A lone phenylalanine is the only aromatic residue in this binding site, a mostly helical surface of leucines and threonines mixed with charged side chains. The target is a bacterial Na+-translocating membrane potential-generating system MpsC domain-containing protein.

Target sequence: MRLGDLKQEVMRINNRVNQEVFGTGLVWQRVEVVGPRVLVILAENRRLKALSTLNGAEELTARLTDIALLRQYKERLRRQLEEGLGVSVRAVLKDYDGEAQLAGTVVFLDTSLTVE

Starting 92-residue minibinder: SSEESEKTVEKIVELVANAEKILKEMGMPLDIIVAVILAILQEFKEELSRFSDEEIEELAKELAKIVEKYKDDKEKLKEELRKKIREFLGKN

Backbone model:
Amino acid sequence: MRLGDLKQEVMRINNRVNQEVFGTGLVWQRVEVVGPRVLVILAENRRLKALSTLNGAEELTARLTDIALLRQYKERLRRQLEEGLGVSVRAVLKDYDGEAQLAGTVVFLDTSLTVE
Amino acid sequence: SSEESEKTVEKIVELVANAEKILKEMGMPLDIIVAVILAILQEFKEELSRFSDEEIEELAKELAKIVEKYKDDKEKLKEELRKKIREFLGKN
């Protein structure tokens, strides 16, 4: 698989997962491959500021909602990457800054990517 | 105890009703509502320890349906949540 095709497929998958979990698309995203087994996905999502504002108002509920959304994102991203790329995912790390509307995802693979 | 059980009911009702406010404003789909409620129920893991994971998941699905049905009536929402959770806790 060509590197550009890989990045496009990862971006398509990540956008779909964001739509499913956060109910909106991304302003932009960027995918980087770090060695043969790590994907880095950077994104801007306007929903993150609204979510951060609501979280501040209802502390426990907001934290539990955030945990649930992040769990859903990680589970769906793992499965859709495995299906779409034919890889095995070891771990998905994700965090975001609500005020900046920026998110970062790091995907660790058990499978080496074959890119040209 | 009955007093401890009622405290658990009220805590779950409050958290689910608060989550409904957040989820309504964001327009979240039903399966995400179920996931949020399941995360709430996991905070009561010890109080719910006699129930299987499958039973707790079914409770989360039922509560999500109540959230969807009564989203425009907060007091009715809380009443229906209480009824369902009391019914669930009353199972053997």
């Amino acid at each position: 698989m060509r590197l550009g095709d890989l990045k496009q497929e990862v971006m398509r998958i990540n956008n779909r997962v964001n739509q499913e979990v956060f109910g909106t698309g991304l302003v932009w995203q960027r995918v980087e491959v770090v060695g043969p087994r790590v994907l880095v996905i950077l994104a801007e999502n306007r929903r993150l500021k609204a979510l951060s504002t609501l979280n501040g108002a209802e502390e426990l509920t907001a934290r539990l909602t955030d945990i649930a959304l992040l769990r859903q994102y990680k589970e769906r991203l793992r499965r859709q990457l495995e299906e779409g790329l034919g890889v095995s995912v070891r771990a998905v790390l994700k965090d975001y800054d609500g005020e900046a509307q920026l998110a970062g995802t790091v995907v660790f693979l058990d499978t080496s990517l074959t890119v040209e | 105890s009955s007093e401890e059980s009622e405290k658990t009911v009220e805590k779950i009702v409050e958290l689910v009703a608060n989550a409904e406010k957040i989820l309504k404003e964001m327009g979240m789909p039903l399966d995400i509502i179920v996931a949020v409620i399941l995360a709430i129920l996991q905070e009561f893991k010890e109080e719910l320890s006699r129930f299987s994971d499958e039973e707790i998941e079914e409770l989360a699905k039922e509560l999500a349906k109540i959230v969807e049905k009564y989203k425009d009536d907060k007091e009715k929402l809380k009443e229906e949540l209480r009824k369902k959770i009391r019914e669930f806790l009353g199972k053997n």

All structures and binding effects here are computed, and none has been measured. Each mutant makes substitutions in the working design, the best binder so far, and is compared with it.

## L15K and Q42R

Problem: What do two positive charges do, L15K in helix 1 and Q42R in helix 2?

Solution: They are predicted to destabilize the complex greatly. Binder Leu15 rests against target Leu60, while binder Gln42 has no steady partner. The mutant cannot be placed reliably, so the cause remains open.

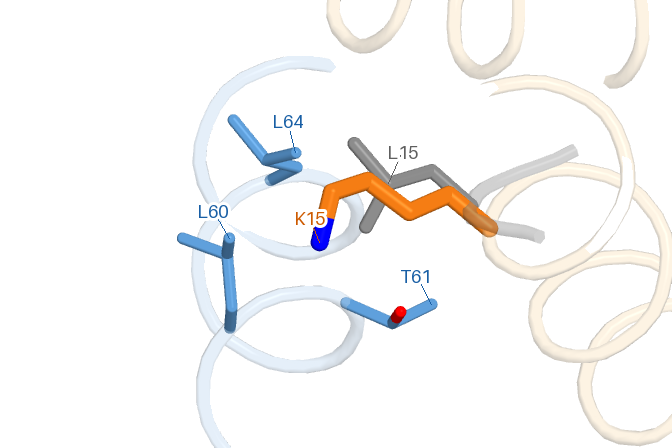
L15K near target Leu60, Thr61 and Leu64, with the old side chain gray, the new one orange and target residues blue. Only one of the repeated predictions is pictured each time, with dashes for its possible hydrogen bonds; the text follows the consensus of the predictions, so the two can differ.

## Q42E

Problem: What about a negative charge instead, Q42E alone?

Solution: This mutant is predicted to bind more tightly and becomes the working design. Where glutamine had no lasting contact, glutamate forms a salt bridge with target Arg71, the likely source of the gain. Binder Glu25 also picks up contact with target Leu54.

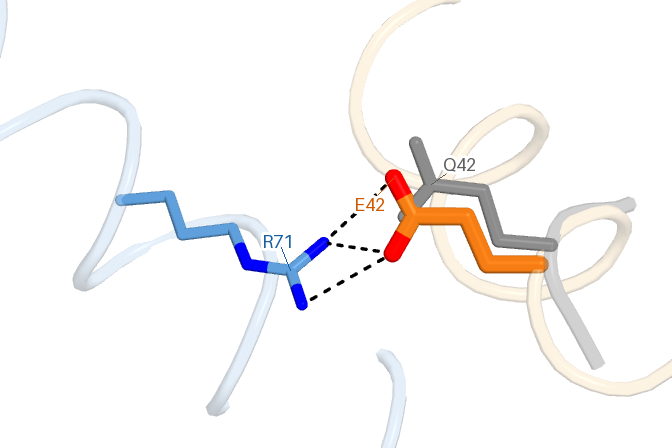
Q42E beside target Arg71.

## L15A

Problem: How does helix 1 respond to a smaller side chain, L15A?

Solution: Binding is predicted to be much weaker, and no dependable pose emerges. Alanine is probably too short to reach target Leu60 as leucine does.

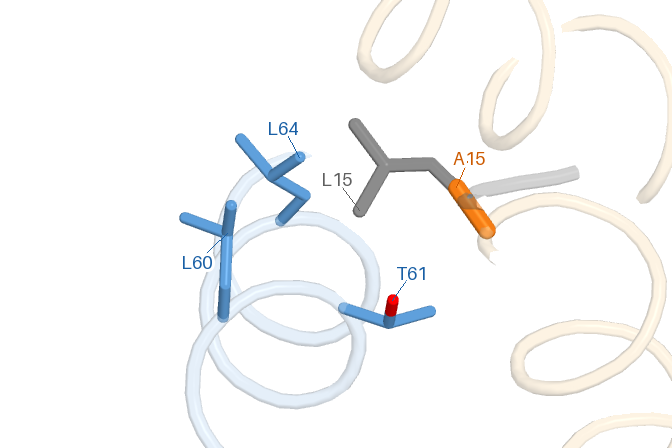
L15A with target Leu60, Thr61 and Leu64.

## N18K and I32W

Problem: What follows from N18K in helix 1 with I32W in helix 2?

Solution: A large destabilization is predicted. Binder Asn18 meets target Glu58 and Thr61, and binder Ile32 meets target Val21 and Gln72. Tryptophan may be too bulky, but the mutant's placement is uncertain and either substitution could be responsible.

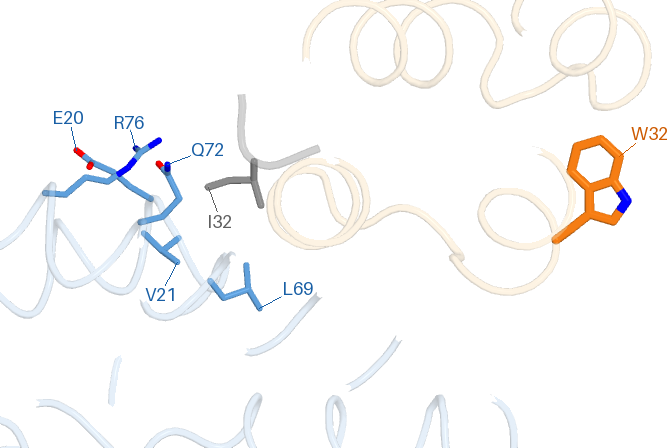
I32W laid onto the earlier pose, near target Val21, Leu69 and Gln72.

## E25N and P29A

Problem: What if E25N removes a charge from helix 1 while P29A alters the following loop?

Solution: The pair is predicted to stabilize the complex, and both are kept. Binder Glu25 lay against target Leu54, whereas asparagine grazes target Arg47. Alanine loses proline's faint touch on target Glu20, and binder Met26 leaves target Leu54. These contacts do not explain the gain.

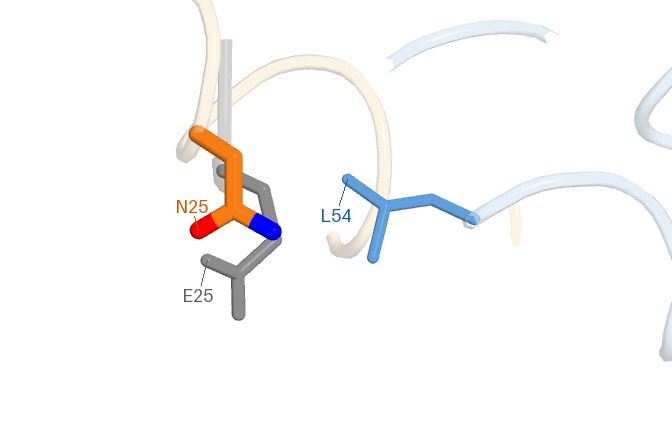
E25N beside target Leu54.

## A19N and I40L

Problem: How do A19N in helix 1 and I40L in helix 2 fare together?

Solution: The mutant is predicted to bind far more weakly, with no reliable pose. Binder Ala19 just brushes target Thr61 and Thr65, and binder Ile40 sits against target Leu64. Asparagine may crowd the threonines, or leucine's different branching may fit poorly.

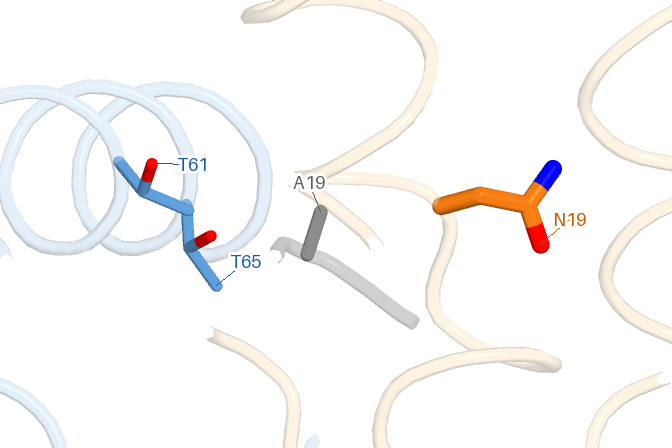
A19N laid onto the earlier pose, near target Thr61 and Thr65.

## D31R and I40L

Problem: And if I40L accompanies a charge reversal in helix 2, D31R?

Solution: This is predicted to destabilize the complex strongly. The salt bridge from binder Asp31 to target Arg76 gives way to two neighbouring positive charges, which probably repel. Binder Leu40 still meets target Leu64 but may share the blame. Extra packing by binder Leu15 and Val36 does not compensate.

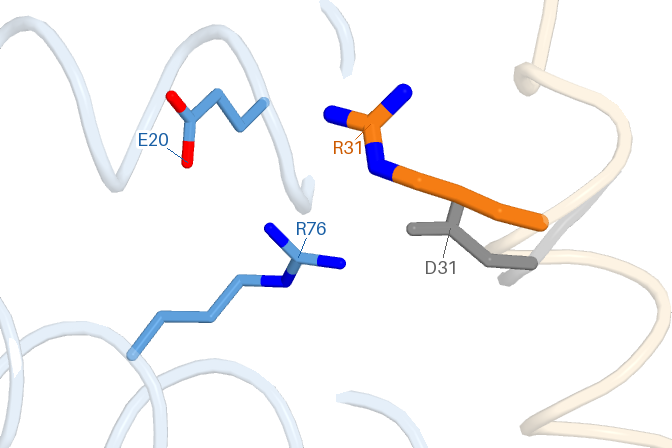
D31R with target Glu20 and Arg76.

## D31I and V36L

Problem: What comes of making helix 2 more hydrophobic with D31I and V36L?

Solution: Much weaker binding is predicted. Isoleucine cannot form aspartate's salt bridge to target Arg76, and leucine may overfill the space binder Val36 occupies against target Thr65 and Ala68. Without a trustworthy pose, both explanations are tentative.

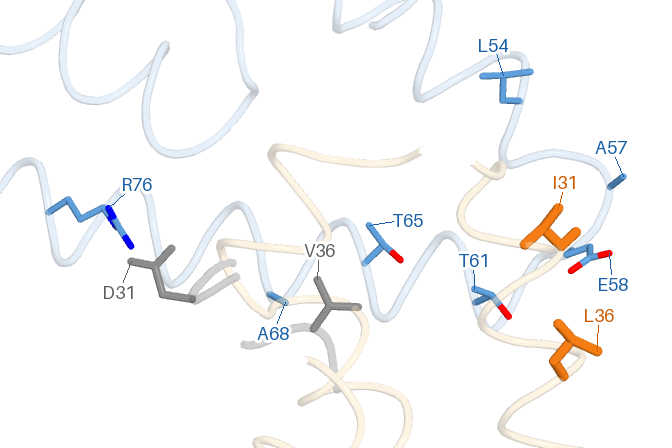
D31I and V36L laid onto the earlier pose, with target residues including Thr65, Ala68 and Arg76.

## A39V and E43Y

Problem: Farther along helix 2, what do the larger side chains of A39V and E43Y do?

Solution: They are predicted to stabilize the complex, and both join the working design. Alanine only skimmed the target, whereas valine nestles against its Leu64, Ile67 and Ala68. Tyrosine keeps glutamate's contact with target Leu64 and adds Leu60. Fuller coverage of this hydrophobic patch probably helps, though neither substitution is tested alone.

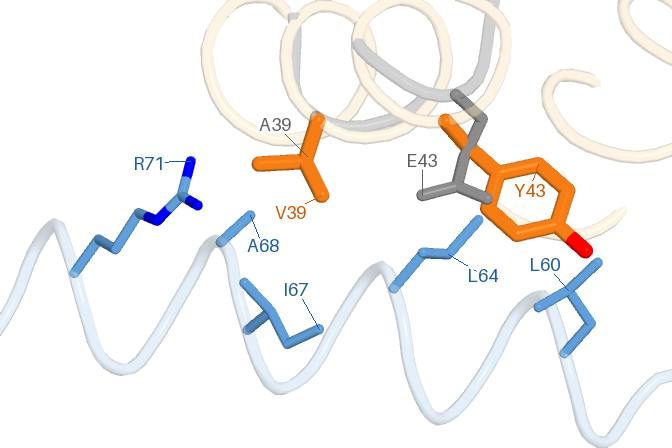
A39V and E43Y with target Leu60, Leu64, Ile67, Ala68 and Arg71.

## L15E and N18T

Problem: Back in helix 1, what is the effect of L15E with N18T?

Solution: Predicted binding is about the same, so neither is kept. Leucine touched target Leu60 and Thr61; glutamate still reaches the first and hydrogen-bonds to the second. Threonine retains target Thr61 and adds Glu58, while binder Ile22 loses target Thr65. These changes may balance.

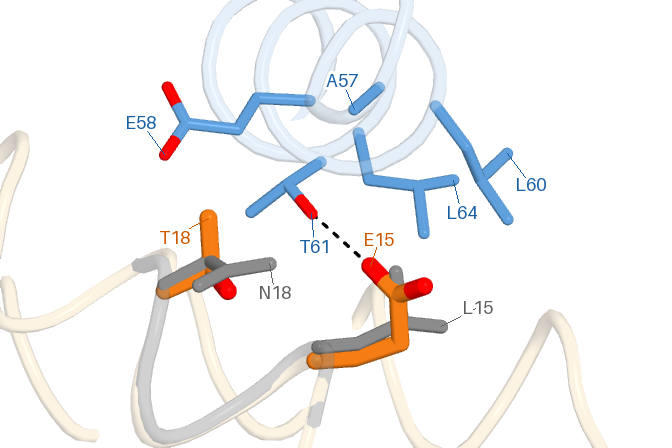
L15E and N18T near target Glu58, Leu60 and Thr61.

## V39L and Y43E

Problem: What happens in helix 2 when V39L accompanies the reversion Y43E?

Solution: The mutant is predicted to bind far more weakly. Leucine keeps valine's partners, but glutamate loses target Leu60, and binder Ile40 loses target Leu64. Removing the ring, crowding by leucine, or both may outweigh new helix 1 contacts with target Arg47 and Glu58.

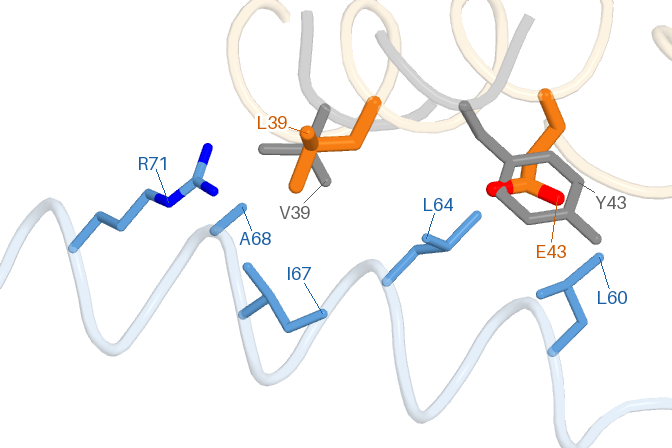
V39L and Y43E near target Leu60, Leu64, Ile67 and Ala68.

## I22T and V36L

Problem: How does I22T in helix 1 combine with V36L?

Solution: Marked destabilization is predicted. Isoleucine spanned target Leu54, Thr61 and Thr65, while the smaller, polar threonine holds only Thr65. Binder Leu36 keeps valine's partners, but binder Ile40 leaves target Leu64 and binder Val39 gains target Arg71. Lost packing or a nudged helix 2 could be responsible.

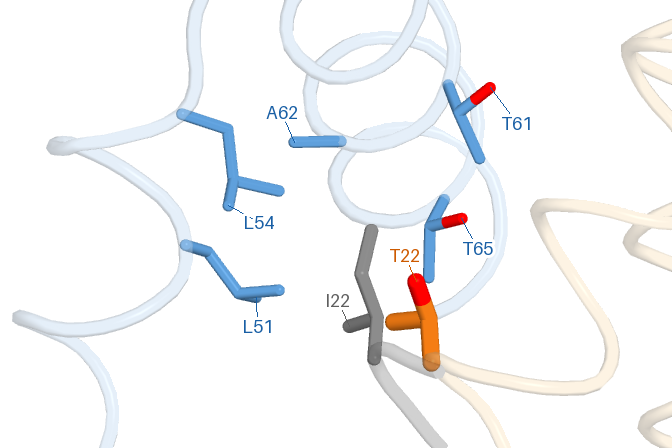
I22T near target Leu54, Thr61 and Thr65.

## A29P

Problem: Does restoring the loop's proline, A29P, matter?

Solution: It is predicted to destabilize the complex. Neither residue holds a steady target contact, and binder Met28 even gains target Val21, so contacts offer no explanation. Proline's restricted backbone may suit this loop less well.

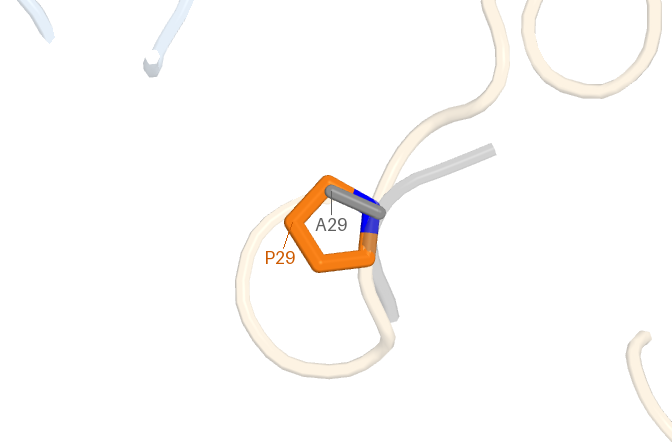
A29P, with no target residue close enough to draw.

## N25K and K91V

Problem: What about N25K in helix 1 with K91V in helix 4?

Solution: Predicted stability is essentially unchanged, and the working design stands. Lysine gives up binder Asn25's backbone hydrogen bond with target Arg47, suggesting that bond is dispensable. Binder position 91 has no steady partner either way.

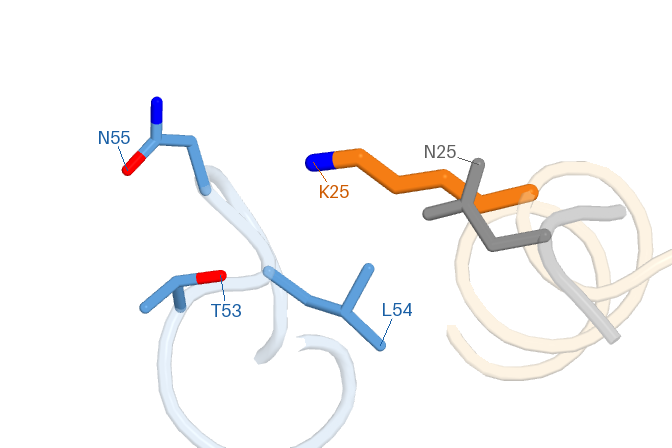
N25K near target Thr53, Leu54 and Asn55.

## M26W

Problem: What does a large ring, M26W, do at the end of helix 1?

Solution: The mutant is predicted to bind about as tightly, so methionine stays. Methionine lies against target Phe22, Leu51 and Leu69. Tryptophan keeps Leu51 and engages target Arg47 through packing and a backbone hydrogen bond, while binder Ile22 and Asn25 lose target Thr65 and Arg47, respectively. The trade appears even.

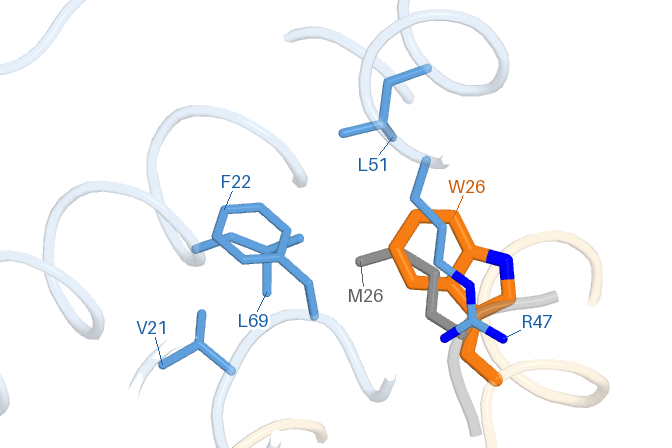
M26W among target Val21, Phe22, Arg47, Leu51 and Leu69.

## I22V and N25R

Problem: How does helix 1 take I22V together with N25R?

Solution: Little change in binding is predicted, and neither is adopted. Valine keeps target Leu54 but loses Thr61 and Thr65. Arginine drops the hydrogen bond with target Arg47, which binder Met26 now touches. Hydrophobic contact with target Leu54 may be enough at binder position 22.

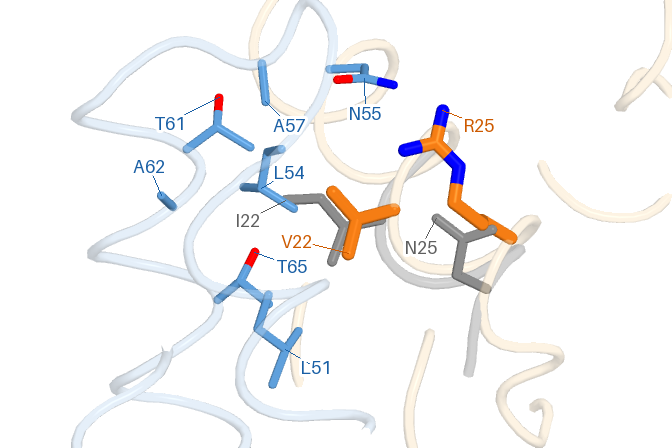
I22V and N25R near target Leu51, Leu54, Thr61 and Thr65.

## What this target wants

The best design is the A39V and E43Y mutant, which also carries Q42E, E25N and P29A. It is predicted to bind far more tightly than the start, with a confidently modelled interface.

Final sequence: SSEESEKTVEKIVELVANAEKILKNMGMALDIIVAVILVILEYFKEELSRFSDEEIEELAKELAKIVEKYKDDKEKLKEELRKKIREFLGKN

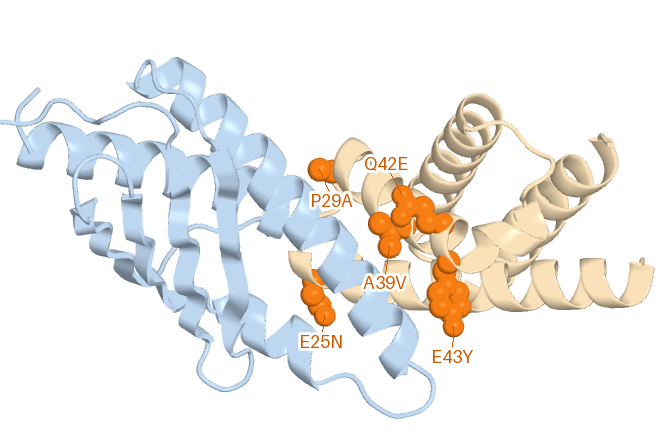
The final complex, with the target pale blue, the binder pale orange and side chains that differ from the start as orange spheres.

The predictions favor a hydrophobic face on helix 2, with binder Val36, Val39, Ile40 and Tyr43 covering the target from Leu60 to Ala68, and binder Ile32 against target Val21. They also favor acids at binder positions 31 and 42, opposite target Arg76 and Arg71.

On helix 1, they favor a side chain at position 15 long enough to reach target Leu60, isoleucine or valine at 22, and a large hydrophobic residue at 26. Position 25 appears tolerant.

They disfavor alanine at binder position 15 and proline at 29. Positive charge facing target Arg71 or Arg76, tryptophan at binder position 32, and leucine at 36, 39 or 40 also look best avoided, although each appears only alongside another substitution.